The binder covered a patch on a thioredoxin domain-containing protein where a loop bearing valine and tryptophan runs into a helix bearing threonine, isoleucine and lysine. Neighbouring loops added a tyrosine, another isoleucine, a glutamine and acidic side chains.

Target sequence: MKVLKFGAVWCTGCIVMKPIWAEIEEEIPELKAEYFDYDENPEEIKKWDIGDEIPVFIFLDKEGKEFNRVVGQRSKEELVKFVKENLQK

Starting minibinder, 90 residues: RRFHLYRELDEEFMEELMYLIYLELLGEPPEEAAEYVDPEDFAALVELYRRHARAAGVDPVALAAGGSKGPAAQKRVYRGVRDHIAAELQ

Folding the sequences together gives this model.
Amino acid sequence: MKVLKFGAVWCTGCIVMKPIWAEIEEEIPELKAEYFDYDENPEEIKKWDIGDEIPVFIFLDKEGKEFNRVVGQRSKEELVKFVKENLQK
Amino acid sequence: RRFHLYRELDEEFMEELMYLIYLELLGEPPEEAAEYVDPEDFAALVELYRRHARAAGVDPVALAAGGSKGPAAQKRVYRGVRDHIAAELQ
């Protein structure tokens, strides 16, 4: 399982989520993560159909296929539960 | 009067500072803000955030909570705070 994180330095929710993801990734080191700045990566924004609302977190299985996405802020507890339940995908 | 910052003004510092401003606006005043900036300067930055949000036609608390849908208001407020600090330094 891998998470693609889309955010920007001006984005309120993105700034809030950054320390939350840092804690999750420390607790679950098996989780692969990649960050894309919304303004610097127009090709990735188009590829993943990212709208005008960020942050976006896209969850990929082992084949790199999207199986879920989250738009906006979420609690650490909710994300940890989701990641642990799907880590083997 | 120049801002007294405990670190260099860069992207990482701006992210940490903006987070502290969001906490203040949401009624969760961060005691750790004094590790980044003098309390008087912090209060001035919070008021500057409010001014820019209102100038963009957005409620400051709603913008800080992430309820705003428009990235333009978020960009304006971020740049407004950053540019003000940069101007006060030099």

At the start, Glu11, Glu15, Tyr19 and Tyr22 on the binder's first helix lay along the target's Val9, Thr12, Ile15, Val16 and Lys18. Pro71, Gln74, Lys75 and Tyr78 on its fifth helix gathered around the target's Trp10 and Thr12.

All structures and effects on binding were computed, and none was measured. Each variant made swaps in the working design, the best binder up to that point, and was compared with it.

## Variant 1

Following the swaps of tyrosine 22 to phenylalanine, leucine 63 to lysine and lysine 75 to arginine, the binder was predicted to bind about as tightly as before. Its Phe22 still lay against the target's Thr12 and Ile15, and its Arg75 kept the salt bridge to target Asp39, as expected of conservative changes. Binder Lys63 found no lasting partner. The pose shifted, and the swaps were not kept.

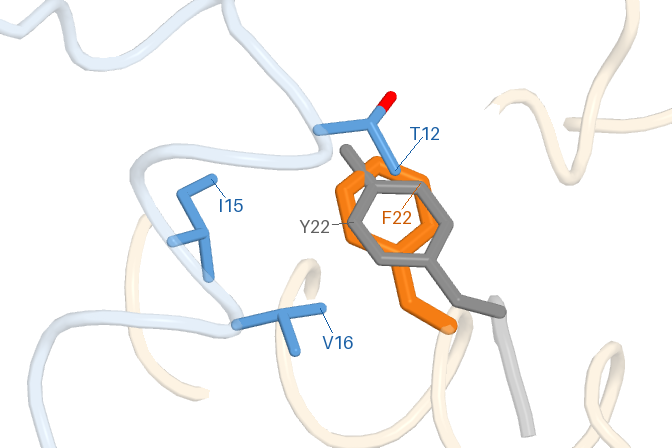
Tyrosine 22 to phenylalanine beside target Thr12, Ile15 and Val16, with the old side chain gray, the new one orange and target residues blue. Throughout, dashed lines are the polar contacts of just the one model drawn; the discussion ignores those that don't recur across predictions.

## Variant 2

This variant combined alanine 64 to leucine, lysine 75 to serine and tyrosine 78 to valine. Predicted binding was diminished, and the binder could not be placed reliably. Its Lys75 and Tyr78 had both covered the target's Trp10, with the lysine also pairing with target Asp39. Shorter side chains probably could not reach these partners.

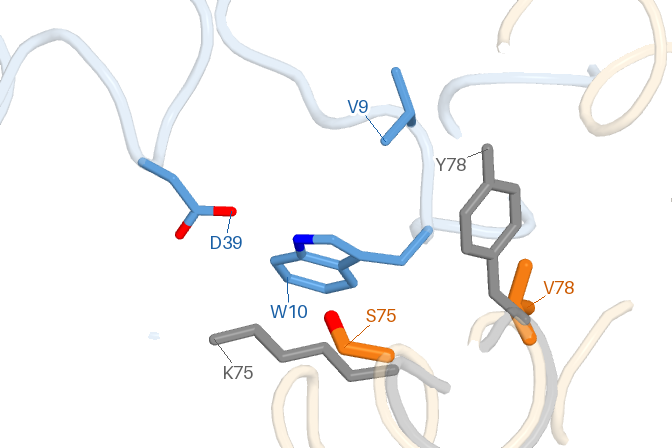
Lysine 75 to serine and tyrosine 78 to valine, laid onto the earlier pose beside target Val9, Trp10 and Asp39.

## Variant 3

According to the model, swapping glutamate 15 to glycine, alanine 65 to leucine and tyrosine 78 to valine decreased binding. No dependable pose emerged. Glycine removed the side chain that had paired with the target's Lys18 and may have loosened the binder's first helix. Valine again replaced the binder's Tyr78, making it a suspect, although it was never tested alone.

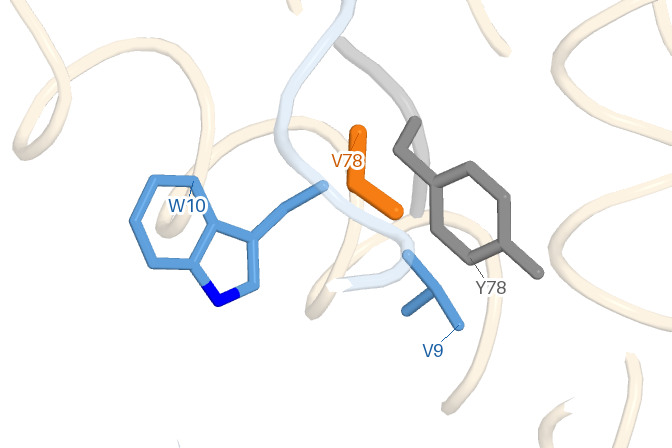
Tyrosine 78 to valine beside target Val9 and Trp10.

## Variant 4

With methionine 18 to serine, alanine 65 to leucine and glutamine 74 to phenylalanine, the binder was expected to bind less tightly. Its placement became uncertain. Binder Met18 and Ala65 had only grazed the target, whereas Gln74 had hydrogen-bonded to the backbone of target Thr12, which a phenyl ring cannot do.

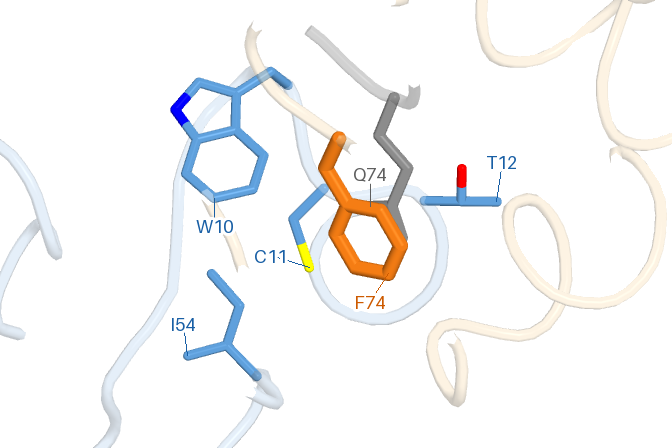
Glutamine 74 to phenylalanine near target Trp10, Cys11, Thr12 and Ile54.

## Variant 5

Here the swaps were glutamate 11 to aspartate, glutamate 15 to glutamine and methionine 18 to arginine, all on the first helix. Computed binding fell, leaving no trustworthy pose to inspect. The binder gave up the acid that had paired with the target's Lys18 and gained a positive charge nearby, which may have repelled that lysine.

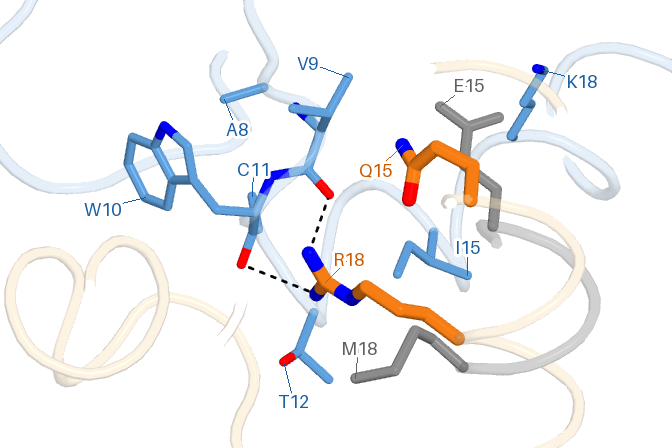
Methionine 18 to arginine and glutamate 15 to glutamine near target Val9, Ile15 and Lys18.

## Variant 6

In the model, methionine 18 to phenylalanine, tyrosine 19 to serine and tyrosine 22 to glutamine left binding about unchanged. The binder lost most of its tyrosines' packing against target Ile15 and Val16, but its Phe18 settled on that isoleucine. Its Leu63 and Ala65 also engaged target Thr12 and Gln73. Gains may have offset losses, and the starting design stayed in place.

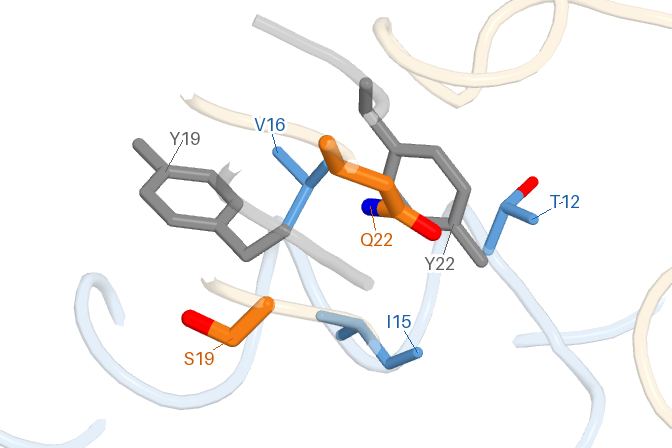
Tyrosine 22 to glutamine and tyrosine 19 to serine beside target Thr12, Ile15 and Val16.

## Variant 7

After the swaps of serine 68 to proline, proline 71 to methionine and glutamine 74 to glutamate, the binder was predicted to bind far more tightly. Its Pro71 had met only the target's Trp10, but methionine also reached target Tyr38, Asp52 and Ile54, apparently filling a largely hydrophobic recess.

Binder Glu74 rested against target Trp10 and hydrogen-bonded to the side chain of target Thr12 as well as its backbone. That threonine begins a helix, where free backbone NH groups generally welcome a negative charge. Binder Pro68 made no steady contact but may have stiffened its loop. The credit could not be divided, and all three swaps entered the working design.

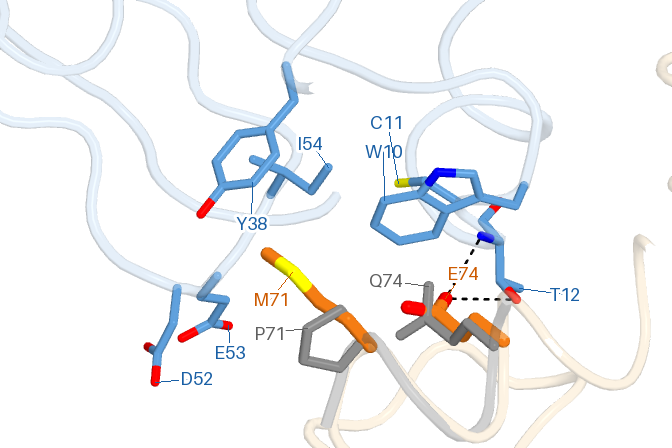
Proline 71 to methionine and glutamine 74 to glutamate among target Trp10, Thr12, Tyr38, Asp52 and Ile54.

## Variant 8

This variant carried methionine 71 to arginine, glutamate 74 to aspartate and arginine 76 to alanine. Modelled binding was reduced. The binder's Arg71 formed a salt bridge with target Asp52 but let go of target Tyr38 and Ile54. Binder Asp74 kept the hydrogen bonds and position 76 lay off the interface, so the likeliest reading was that a charge pair poorly replaced hydrophobic packing.

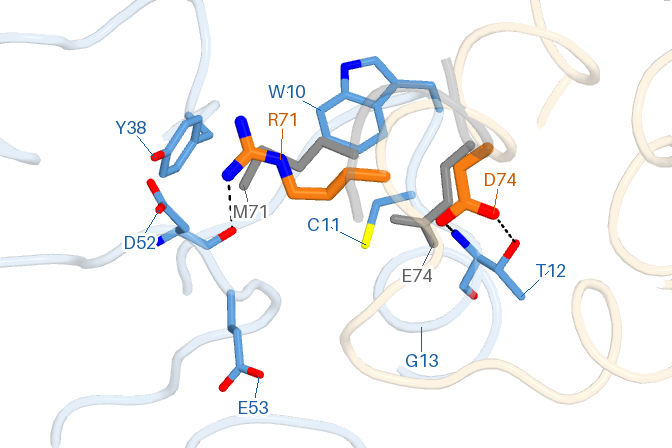
Methionine 71 to arginine and glutamate 74 to aspartate near target Trp10, Thr12, Tyr38 and Asp52.

## Variant 9

According to the model, glutamate 11 to aspartate, glutamate 15 to glutamine and glycine 70 to leucine increased binding. The binder's Gln15 traded the salt bridge to target Lys18 for a hydrogen bond, and also packed against target Val9 and bonded to its backbone. An amide can both donate and accept hydrogen bonds, which may suit this spot.

Binder Asp11 stayed on target Val9, binder Leu70 had no steady partner, and the backbone of binder Ala65 bonded to target Gln73. All three swaps were carried forward. The first two had also appeared in variant 5, casting suspicion on its Arg18, though the working design had since changed.

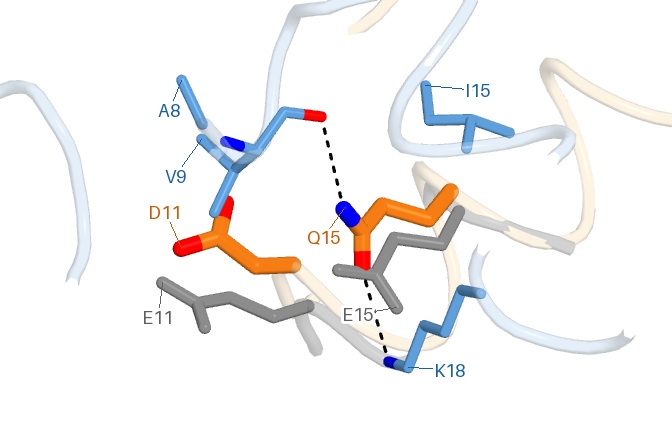
Glutamate 15 to glutamine and glutamate 11 to aspartate beside target Val9, Ile15 and Lys18.

## Variant 10

Following tyrosine 22 to phenylalanine, alanine 65 to arginine and methionine 71 to arginine, weaker binding was predicted. The binder's Tyr22 had by now acquired a hydrogen bond to target Thr12, which phenylalanine could not keep. Binder Arg65 preserved the backbone bond to target Gln73, while Arg71 again lost target Ile54, in line with a preference for nonpolar packing there.

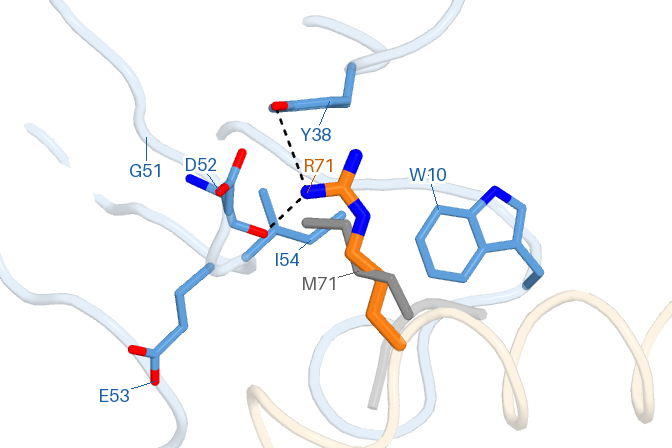
Methionine 71 to arginine among target Trp10, Tyr38, Asp52 and Ile54.

## Variant 11

Aspartate 11 to asparagine, tyrosine 22 to glutamine and glutamate 74 to phenylalanine were examined together. Predicted binding dropped sharply, and no reliable pose remained. The binder's Tyr22 and Glu74 had both hydrogen-bonded to target Thr12. Glutamine at 22 had been tolerated in variant 6, so a ring in place of the acid seemed the likelier cause.

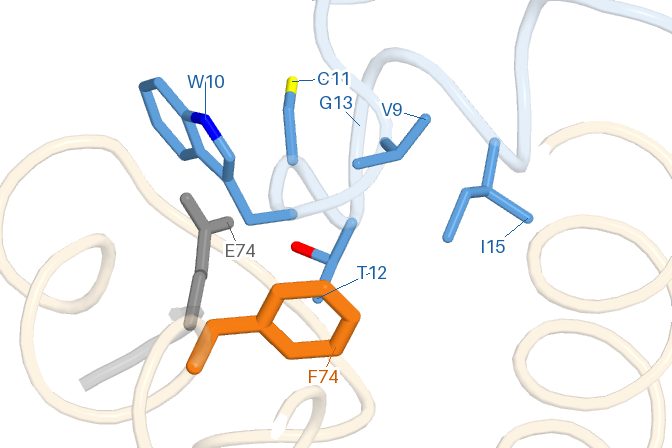
Glutamate 74 to phenylalanine near target Trp10, Cys11, Thr12 and Gly13.

## Variant 12

As modelled, glutamine 15 to arginine, methionine 71 to proline and glutamate 74 to aspartate greatly decreased binding. The binder's Arg15 lost the bond to target Val9 and set a positive charge beside target Lys18, while its Pro71 reached only target Trp10. A new salt bridge from binder Glu12 to that lysine apparently could not compensate.

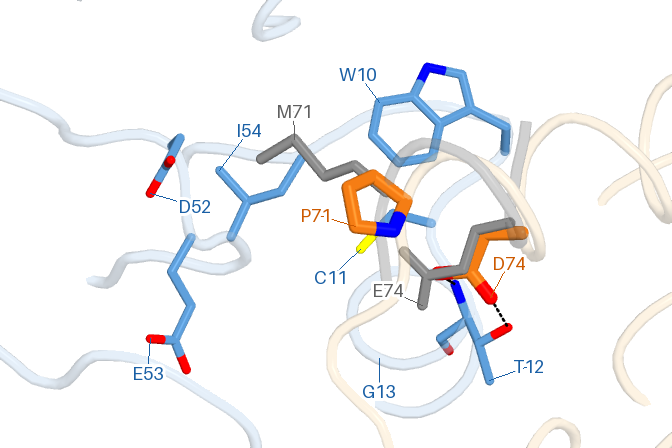
Glutamate 74 to aspartate and methionine 71 to proline near target Trp10, Thr12, Asp52 and Ile54.

## Variant 13

With methionine 71 to tryptophan, glutamate 74 to leucine and lysine 75 to valine, the binder was expected to bind far less tightly. Its position was unresolved. All three original side chains had touched the target's Trp10. Leucine could not supply the hydrogen bonds to target Thr12, and tryptophan may have been too bulky for the methionine's recess.

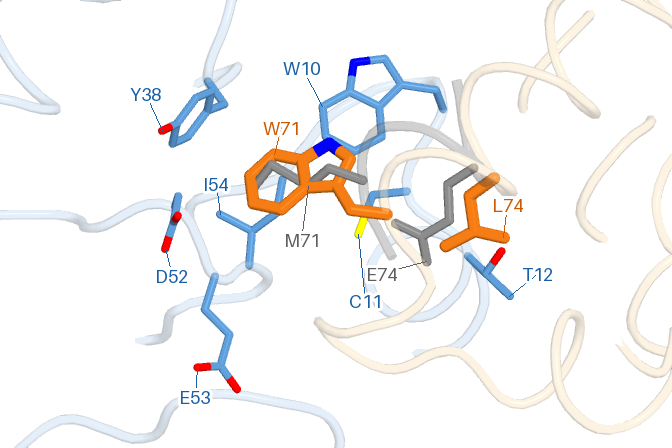
Methionine 71 to tryptophan and glutamate 74 to leucine near target Trp10, Thr12, Tyr38 and Ile54.

## Variant 14

Here the swaps were tyrosine 19 to serine, leucine 63 to valine and glutamate 74 to lysine. Computed binding was greatly diminished, with no convincing pose. Lysine reversed the charge facing the start of the target's helix, probably an unfavorable match. Serine also removed the binder ring that had covered target Ile15 and Val16.

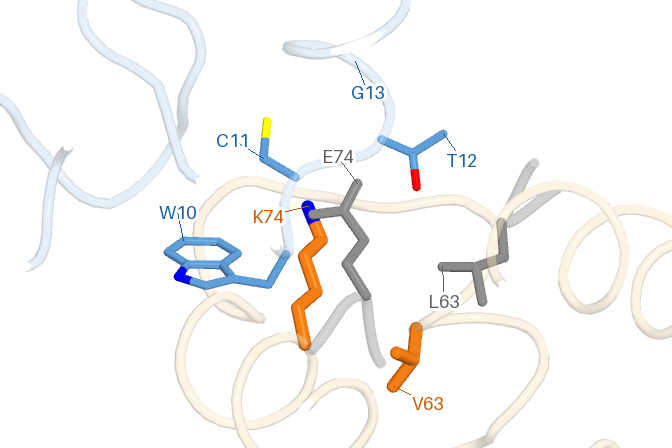
Glutamate 74 to lysine and leucine 63 to valine near target Trp10, Cys11, Thr12 and Gly13.

## Variant 15

According to the model, tyrosine 22 to lysine, alanine 64 to asparagine and glycine 66 to histidine strongly decreased binding. The binder's Lys22 merely brushed target Thr12, where tyrosine had spanned target Thr12, Ile15 and Val16. Binder His66 bonded to target Glu53, but the pose shifted and the hydrogen bonds to target Val9 and Gln73 disappeared, suggesting a poorer fit overall.

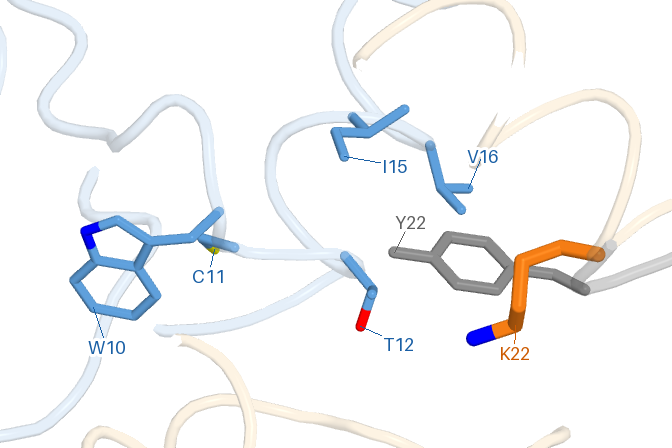
Tyrosine 22 to lysine beside target Thr12, Ile15 and Val16.

## Variant 16

After leucine 26 to glutamine, proline 68 to serine and glutamate 74 to glutamine, much weaker binding was predicted. Binder position 26 stayed off the interface. Its Pro68 had come to rest against target Glu53, and serine kept that contact and added a hydrogen bond. Binder Gln74, however, lost the bond to the side chain of target Thr12 and the contact with target Cys11. With the binder's Met71 still present, this suggested that the acid, the loop proline or both also mattered.

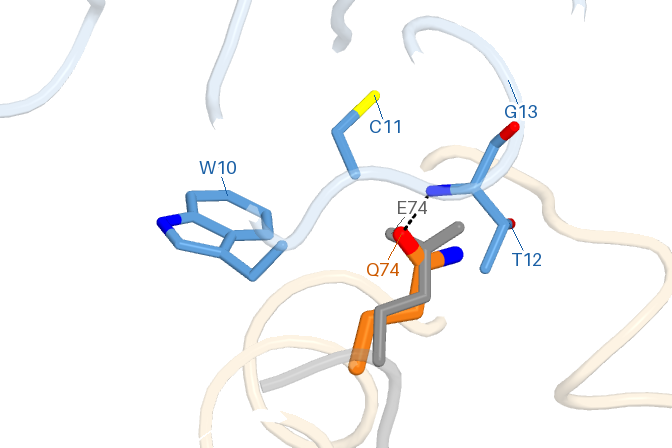
Glutamate 74 to glutamine beside target Trp10, Cys11, Thr12 and Gly13.

## Variant 17

This variant combined methionine 71 to proline, glutamate 74 to glutamine and tyrosine 78 to tryptophan. Modelled binding declined. The binder's Pro71 again met only target Trp10, and its Gln74 bonded only to the backbone of target Thr12. Binder Trp78 extended to target Ile15 and binder Lys69 paired with target Glu53, which may have softened the loss.

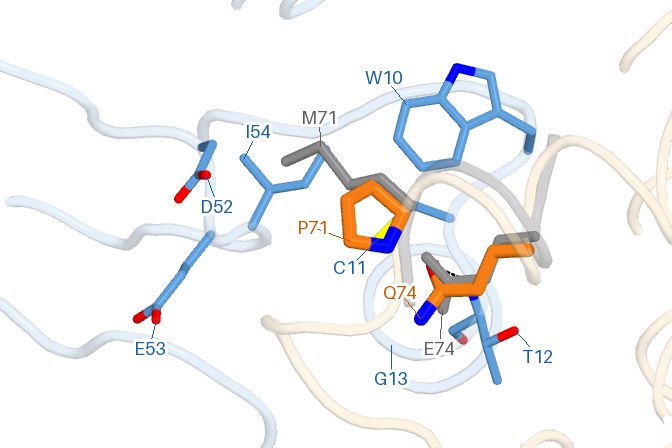
Glutamate 74 to glutamine and methionine 71 to proline near target Trp10, Thr12, Glu53 and Ile54.

## Variant 18

In the model, alanine 64 to histidine, alanine 65 to tyrosine and proline 68 to lysine greatly reduced binding. The backbone bond to target Gln73 moved from binder position 65 to 64. Farther away, binder Tyr22 stopped packing against target Thr12 and Ile15, and binder Gln15 lost its bond to target Val9. The larger side chains may have disturbed how the first helix sat.

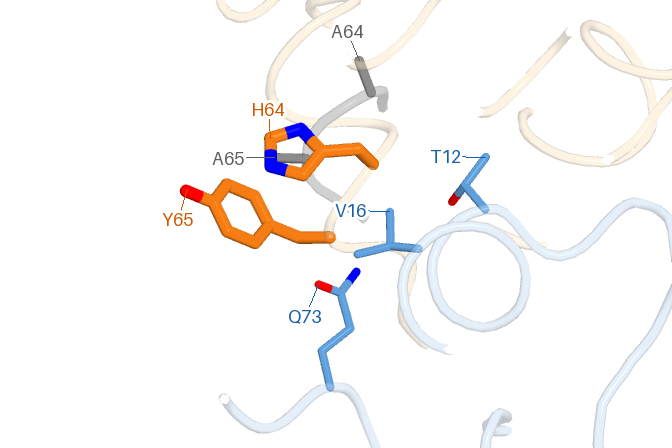
Alanine 64 to histidine and alanine 65 to tyrosine near target Thr12, Val16 and Gln73.

## The resulting design

The best design was variant 9, which added Asp11, Gln15 and Leu70 to the binder's Pro68, Met71 and Glu74 from variant 7. It was predicted to bind far better than the start, with a confidently modelled interface.

Final sequence: RRFHLYRELDDEFMQELMYLIYLELLGEPPEEAAEYVDPEDFAALVELYRRHARAAGVDPVALAAGGPKLMAAEKRVYRGVRDHIAAELQ

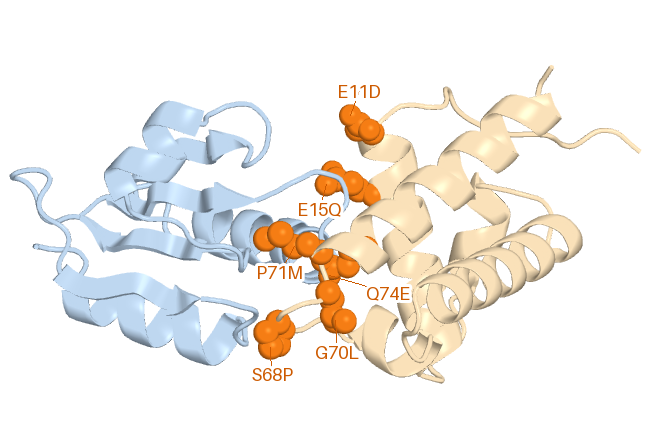
The final complex, with the target pale blue, the binder pale orange and side chains that differ from the start as orange spheres.

## What the target wanted

The predictions favored a binder that surrounded the target's Trp10 and hydrogen-bonded to its Thr12. That meant a long, flexible, nonpolar side chain at binder position 71, reaching target Tyr38 and Ile54, and glutamate at 74, facing the start of the target's helix. Binder Lys75 and an aromatic ring at 78 completed the cover over the tryptophan.

On the binder's first helix, they favored glutamine at 15, linking target Val9 and Lys18, and tyrosines at 19 and 22 over target Ile15 and Val16. Small residues at binder positions 64 and 65 and proline at 68 accompanied the best fit.

The predictions argued against hydrophobic or positive residues at binder position 74, arginine or proline at 71, valine at 78, positive charge near target Lys18, and extra bulk around binder positions 64 to 66. New polar contacts with the target's Asp52 or Glu53 never made up for losses elsewhere. Because the swaps always came in groups, each single-position preference remained an inference.